A methionine, its flexible and nonpolar side chain flanked by histidines and arginines, marks the site considered here. It belongs to an SCP2 domain-containing protein from Actinomycetes, against which a 79-residue helical minibinder was edited. All structures and all effects on binding described below were computed, and none was measured.

Target sequence, possibly one domain of the protein: MTPAVLRDLVNADEALVRRGRLVRGTVRIDVGGERWYLTIEQGRIAEAGTEVPGGAQTRLSLSAGQEEWDAFWEAEPRPGHHDLMALLRRRVLTVEGDTHLFMSHLRYIKDVLEKPRSVATRRIPS

Starting binder: MSEAEEIINSKVAYVLTLEKTKKYLIKQIKELEKELEKAGGEEAELVKKEIKDKKEQLADVLELIEFVKKEIKELKEKQ

Backbone model:
């Protein structure tokens, strides 16, 4: 999973883009020691990468350990690993910056960050 | 100012931000309800879904407000 793949998954979902139409700004995601920068314009990810975008300040950062993101991105996450609010209550997700932006658009941000689940390998019961 | 007092002050500031978000979401829901009154057919169904999503976000904000307030109370009792 890369920021560019995440961008393409989000932008292909027009219902999600519409839901986020009031969201603009750059969001940083800390993933396994790697920093992902997503520049959002009216719900569409205009730029996605691992380097700080030029001309824009990061409005919001979401940080968790790699193991928490791995669990969150499973196709069917376990309870307590499935929802950003659960990660916040367990204190394994740190939100810094414009927390008003985060909480005002929590469902949009959650659905963006859940997109890696759509390409996750499902466990096959034997 | 002690480290504990700094943490408490930071959490109080966070609660104030969450209260601002609560007011914003209430306003957005009211605006969407006005749009619903004028909407028909498929547009009305889209607006209803947005209202549902905003109400769920509001519920999440309310839970977080109570959670952080509890943390503040616990930290003050330890001082």

The binder's first helix lay along target residues T99, H100, M103 and S104. Its second helix also reached M103 and presented acidic side chains to the target's R19, R21, R89, R91 and R107. Each trial was compared with the template, the best design up to that point.

Where F67Y/E71L was made, predicted affinity slipped. Binder F67 had rested against target R89 and binder E71 had paired with target R91, but the variant could not be placed with confidence. The loss of that charge pair was a plausible cause, although the added hydroxyl at position 67 could have contributed.

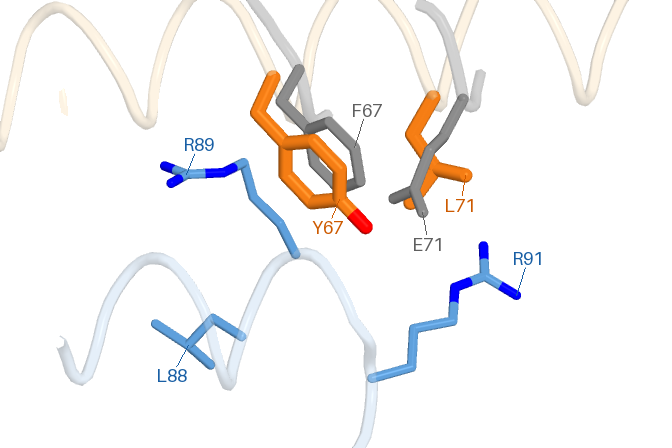
F67Y/E71L near target L88, R89 and R91, with old side chains in gray, new ones in orange and target residues in blue. Here and below, any dashes link polar atoms that lie close in one sampled model; only those that persist from model to model count as bonds in the text.

With L46F/F67M, modelled binding improved greatly. Binder L46 had only grazed target R18, whereas the phenylalanine lay against A15, R18 and R19, and an aromatic ring suits the long stems and flat ends of arginines. M67 made no lasting contact in place of the one with target R89. Elsewhere, binder E43 paired with target R18, and binder K54 formed a hydrogen bond to the backbone of target S104. The contacts pointed to position 46, and both edits entered the template.

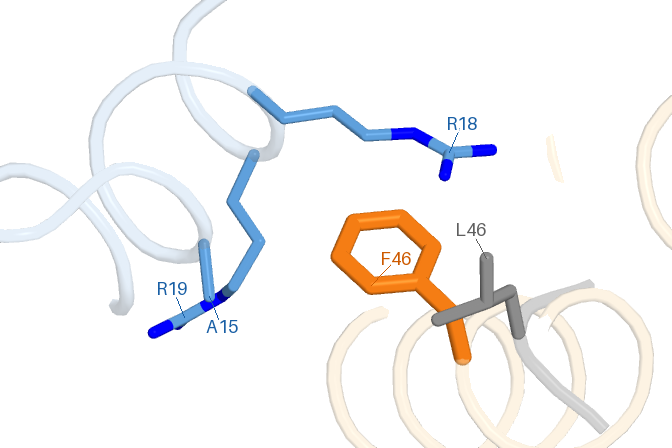
L46F beside target A15, R18 and R19.

As far as predicted binding went, E56H was neutral. The histidine leaned on target R107 without the glutamate's salt bridge. Binder D60 also lost its bridge to that arginine, but D53 gained one, which may have compensated. The template kept E56.

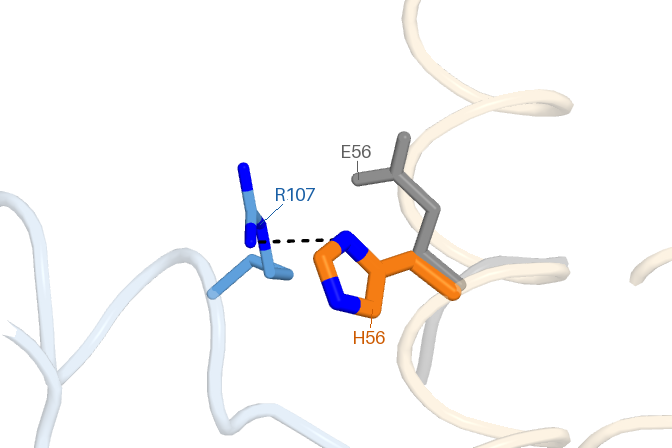
E56H beside target R107.

Where E56Q was made, computed affinity was preserved. The glutamine still touched target R107, though the salt bridges from binder positions 56 and 60 disappeared. A charge at position 56 therefore seemed dispensable, but the edit offered no gain and was set aside.

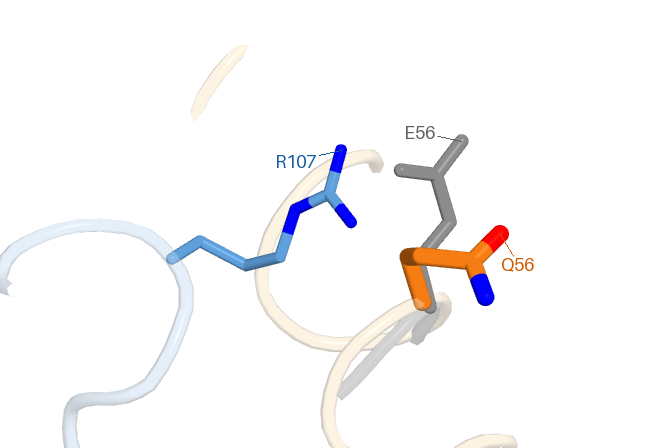
E56Q beside target R107.

With F46L/V47I, predicted binding weakened. The leucine retained target R18 but no longer reached A15 or R19, and binder position 47 made no persistent contact as either residue. The reduced coverage at position 46 was the likelier explanation.

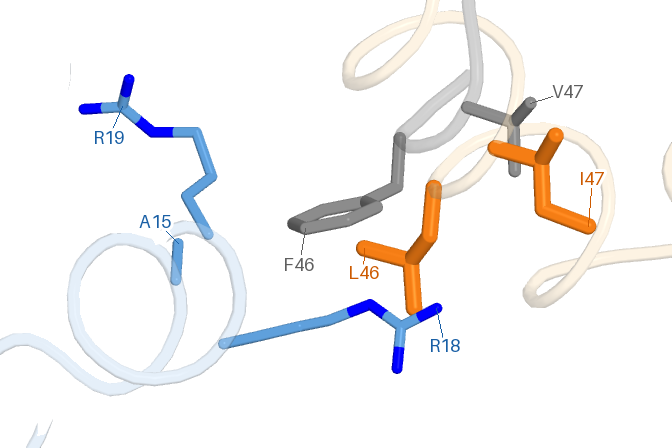
F46L/V47I near target A15, R18 and R19.

For modelled binding, T21L was severely detrimental. Binder T21 had formed a hydrogen bond to target H100 while fitting against H100, M103 and S104, and with leucine no reliable binding arrangement emerged. The larger side chain, lacking a hydroxyl, presumably suited neither the space nor its polar rim.

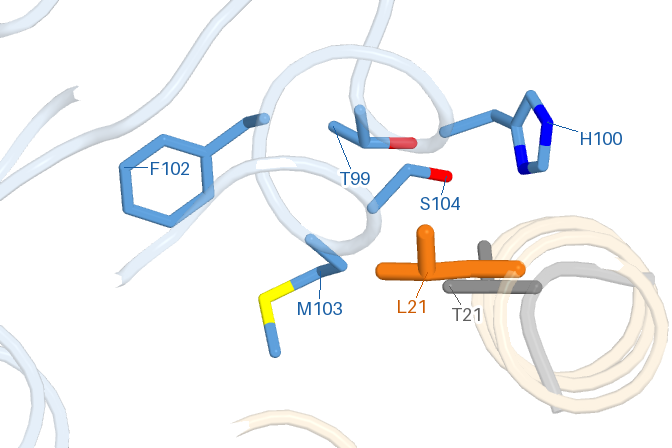
T21L, laid onto the template's pose, among target T99, H100, F102, M103 and S104.

Where Q57M/L64W was made, predicted affinity fell sharply. The methionine lay along target residues S104 to R107 but gave up the glutamine's hydrogen bonds to their backbone. The tryptophan extended beyond the leucine's partners, target M85 and M103, to L88, V95 and F102. New salt bridges formed elsewhere, while binder F46 lost target A15 and R19. The added bulk may have shifted the helix, though neither edit could be blamed alone.

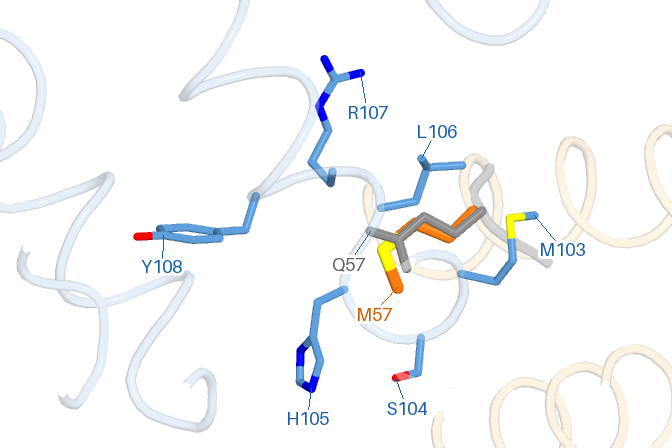
Q57M beside target residues M103 to Y108.

With V61T, computed binding improved. The valine had rested on target M103, which the similarly shaped threonine only brushed. Binder Q57 gained a hydrogen bond to the backbone of target L106, and binder F46 lost touch with target A15. A small adjustment of the helix may have helped, but the contacts did not clearly explain the gain. T61 was carried forward.

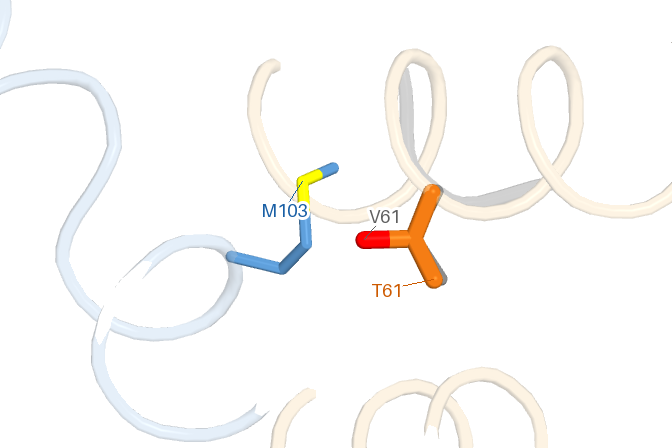
V61T beside target M103.

In its predicted effect on binding, T21I/E56H was strongly detrimental. The variant had no dependable placement, leaving neither the hydrogen bond from binder T21 to target H100 nor the bridge from binder E56 to target R107. Since E56H alone had been neutral on an earlier template, suspicion fell on the isoleucine, which is branched like threonine but larger and nonpolar.

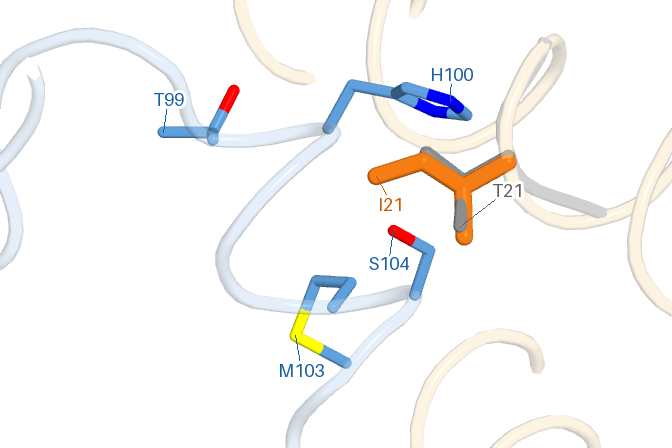
T21I, laid onto the template's pose, among target T99, H100, M103 and S104.

Where F46E was made, modelled affinity dropped steeply. A glutamate might seem suited to target R18 and R19, yet it engaged neither steadily, and the bridge from binder E43 to target R18 was lost as well. This patch apparently rewarded a broad ring more than another negative charge.

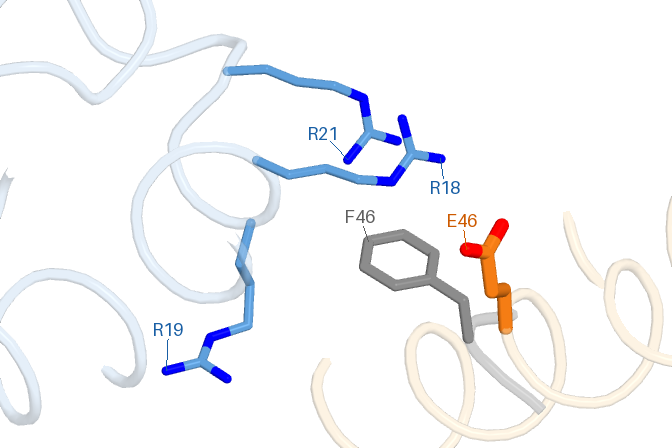
F46E near target R18, R19 and R21.

With F46L, predicted binding weakened greatly. The leucine again touched target R18 without reaching R19. Made alone, this reversal showed that the phenylalanine mattered in its own right, probably because it spanned the neighbouring arginines.

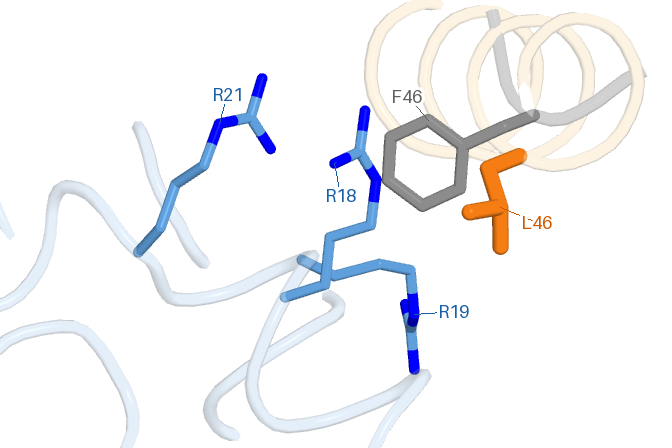
F46L near target R18, R19 and R21.

As far as computed binding went, T21S/M67I was highly detrimental. In the template, binder T21 sat against target H100, M103 and S104, and binder M67 had come to touch target R89. The variant's position was uncertain. Serine keeps a hydroxyl, so threonine's methyl group may also have been needed, although M67I could have been responsible instead.

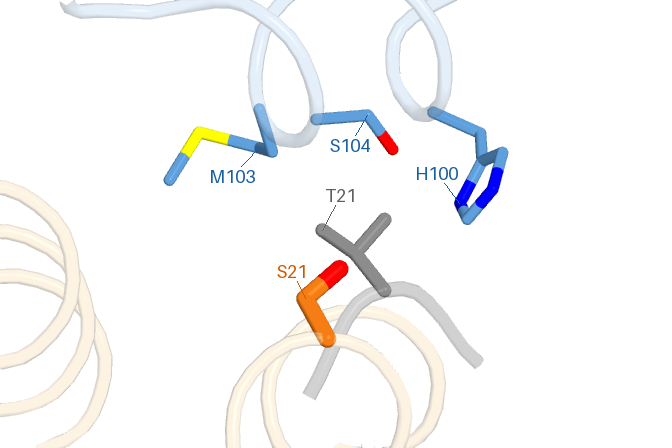
T21S beside target H100, M103 and S104.

Where E56L/L64G was made, predicted affinity declined sharply. The edits removed the charge facing target R107 and the leucine lying on target M103, and no convincing complex remained. Other uncharged residues had been tolerated at binder position 56, so the glycine, which offers no side chain and tends to destabilize helices, was the stronger suspect.

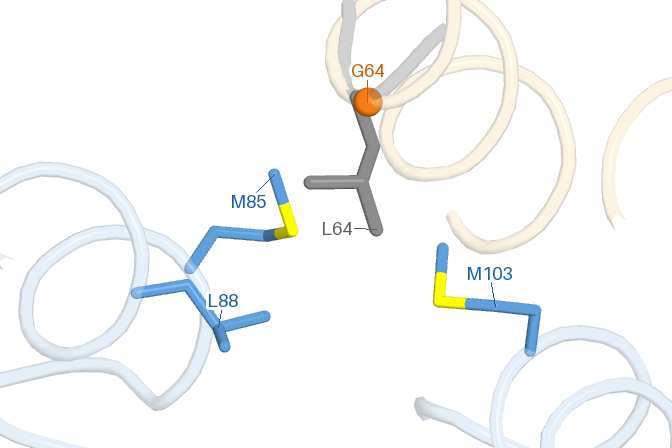
L64G, laid onto the template's pose, near target M85, L88 and M103.

With D60E, modelled binding improved. The glutamate kept the aspartate's contacts with target M85 and L106 but exchanged its bridge to R107 for bridges to R89 and K110. Binder L64 also reached target L88. The extra reach apparently outweighed a closer approach to the target's acidic D83 and the loss of the bridge from binder E56 to target R107. E60 joined the template.

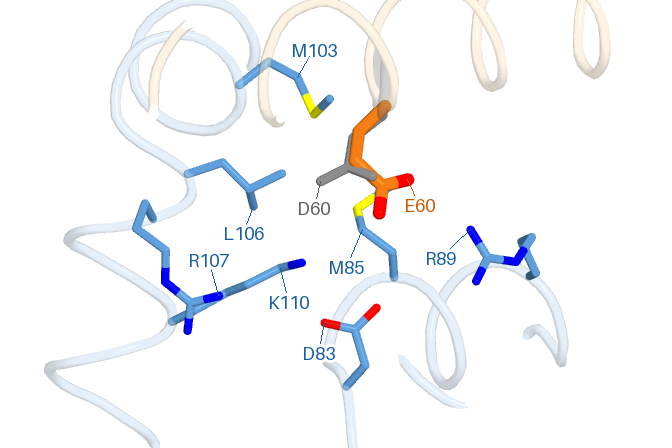
D60E among target D83, M85, R89, M103, L106, R107 and K110.

For predicted binding, Q57A/K76R was beneficial. The alanine surrendered the hydrogen bonds to the backbone of target S104, L106 and R107 and only skimmed M103 and L106. Binder E56 now paired with target R107 and K110, while binder E60 released K110. Binder position 76 had no stable contact before or after. The small, helix-favoring alanine may have let its neighbours settle better, but it was not tested alone. Both edits were kept.

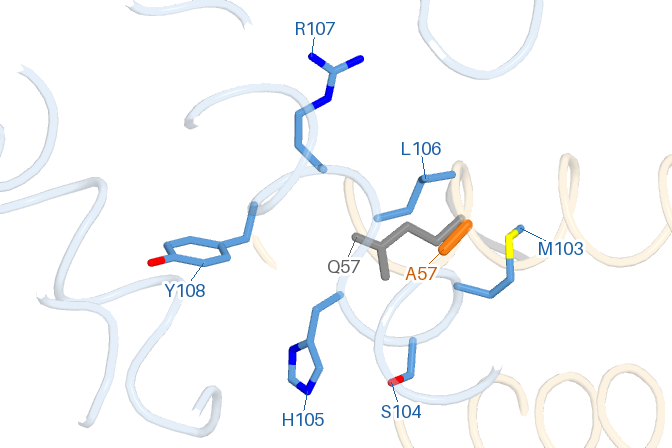
Q57A beside target residues M103 to Y108.

Where A4L/E45A was made, computed affinity was essentially unchanged. Neither binder position engaged the target consistently, and the loss of contact between binder L64 and target L88 had no evident cost. The template stayed as it was.

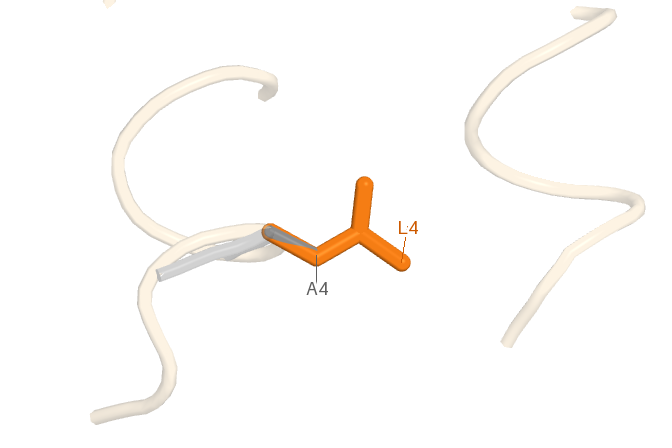
A4L, with no target residue close enough to be drawn.

With E60K/E71R, predicted binding weakened. The lysine still lay against target M85 and L106, but the binder's salt bridges from these positions to target R89 and R91 gave way to encounters between positive charges. Repulsion was the natural reading, though the share of each edit was unknown.

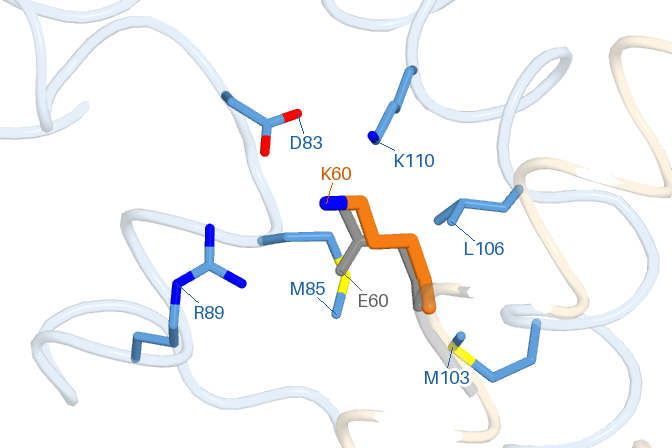
E60K among target D83, M85, R89, M103, L106 and K110.

As far as modelled binding went, E31L/K49Q was neutral. Binder position 31 had no regular partner in either form. Binder K49 had touched target R19 despite their like charges, and the glutamine removed both the contact and the repulsion, effects that may have cancelled. Neither edit was retained.

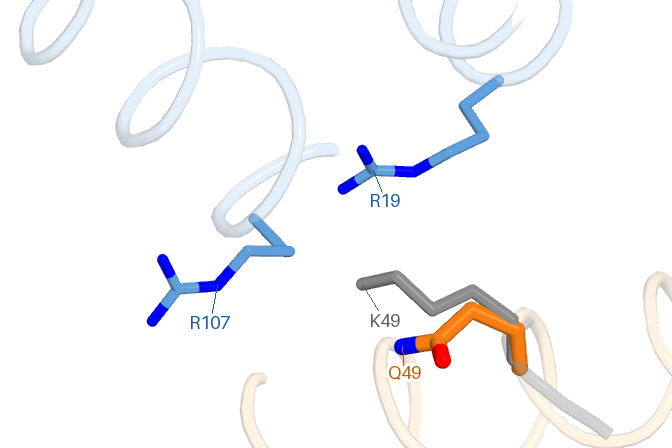
K49Q near target R19 and R107.

The best design thus carried L46F/Q57A/D60E/V61T/F67M/K76R. It was predicted to bind far better than the starting design, through a confidently modelled interface.

Final binder: MSEAEEIINSKVAYVLTLEKTKKYLIKQIKELEKELEKAGGEEAEFVKKEIKDKKEALAETLELIEMVKKEIKELREKQ

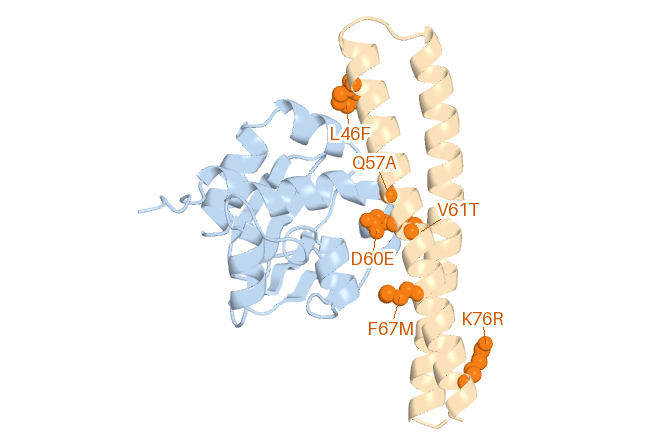
The final complex, with the target in pale blue, the binder in pale orange and the side chains that differ from the start as orange spheres.

For this target, the predictions favored a threonine at binder position 21, fitted against target H100, M103 and S104, and a phenylalanine at position 46, spread over target R18, R19 and R21. They also favored acidic side chains facing the target's arginines: glutamate over aspartate at position 60, within reach of R89, and probably glutamate at 71, opposite R91. Binder E50, D53 and E63 formed further salt bridges but were never varied, and position 56 tolerated histidine or glutamine. Near target M103 and L88, modest side chains fared best, with threonine at binder position 61 and, on the evidence of paired edits, alanine at 57 and leucine at 64. The predictions argued against larger nonpolar residues at 21 and against leucine or glutamate at 46. Less certainly, they disfavored serine at 21, tryptophan or glycine at 64, and positive charges facing target R89 and R91.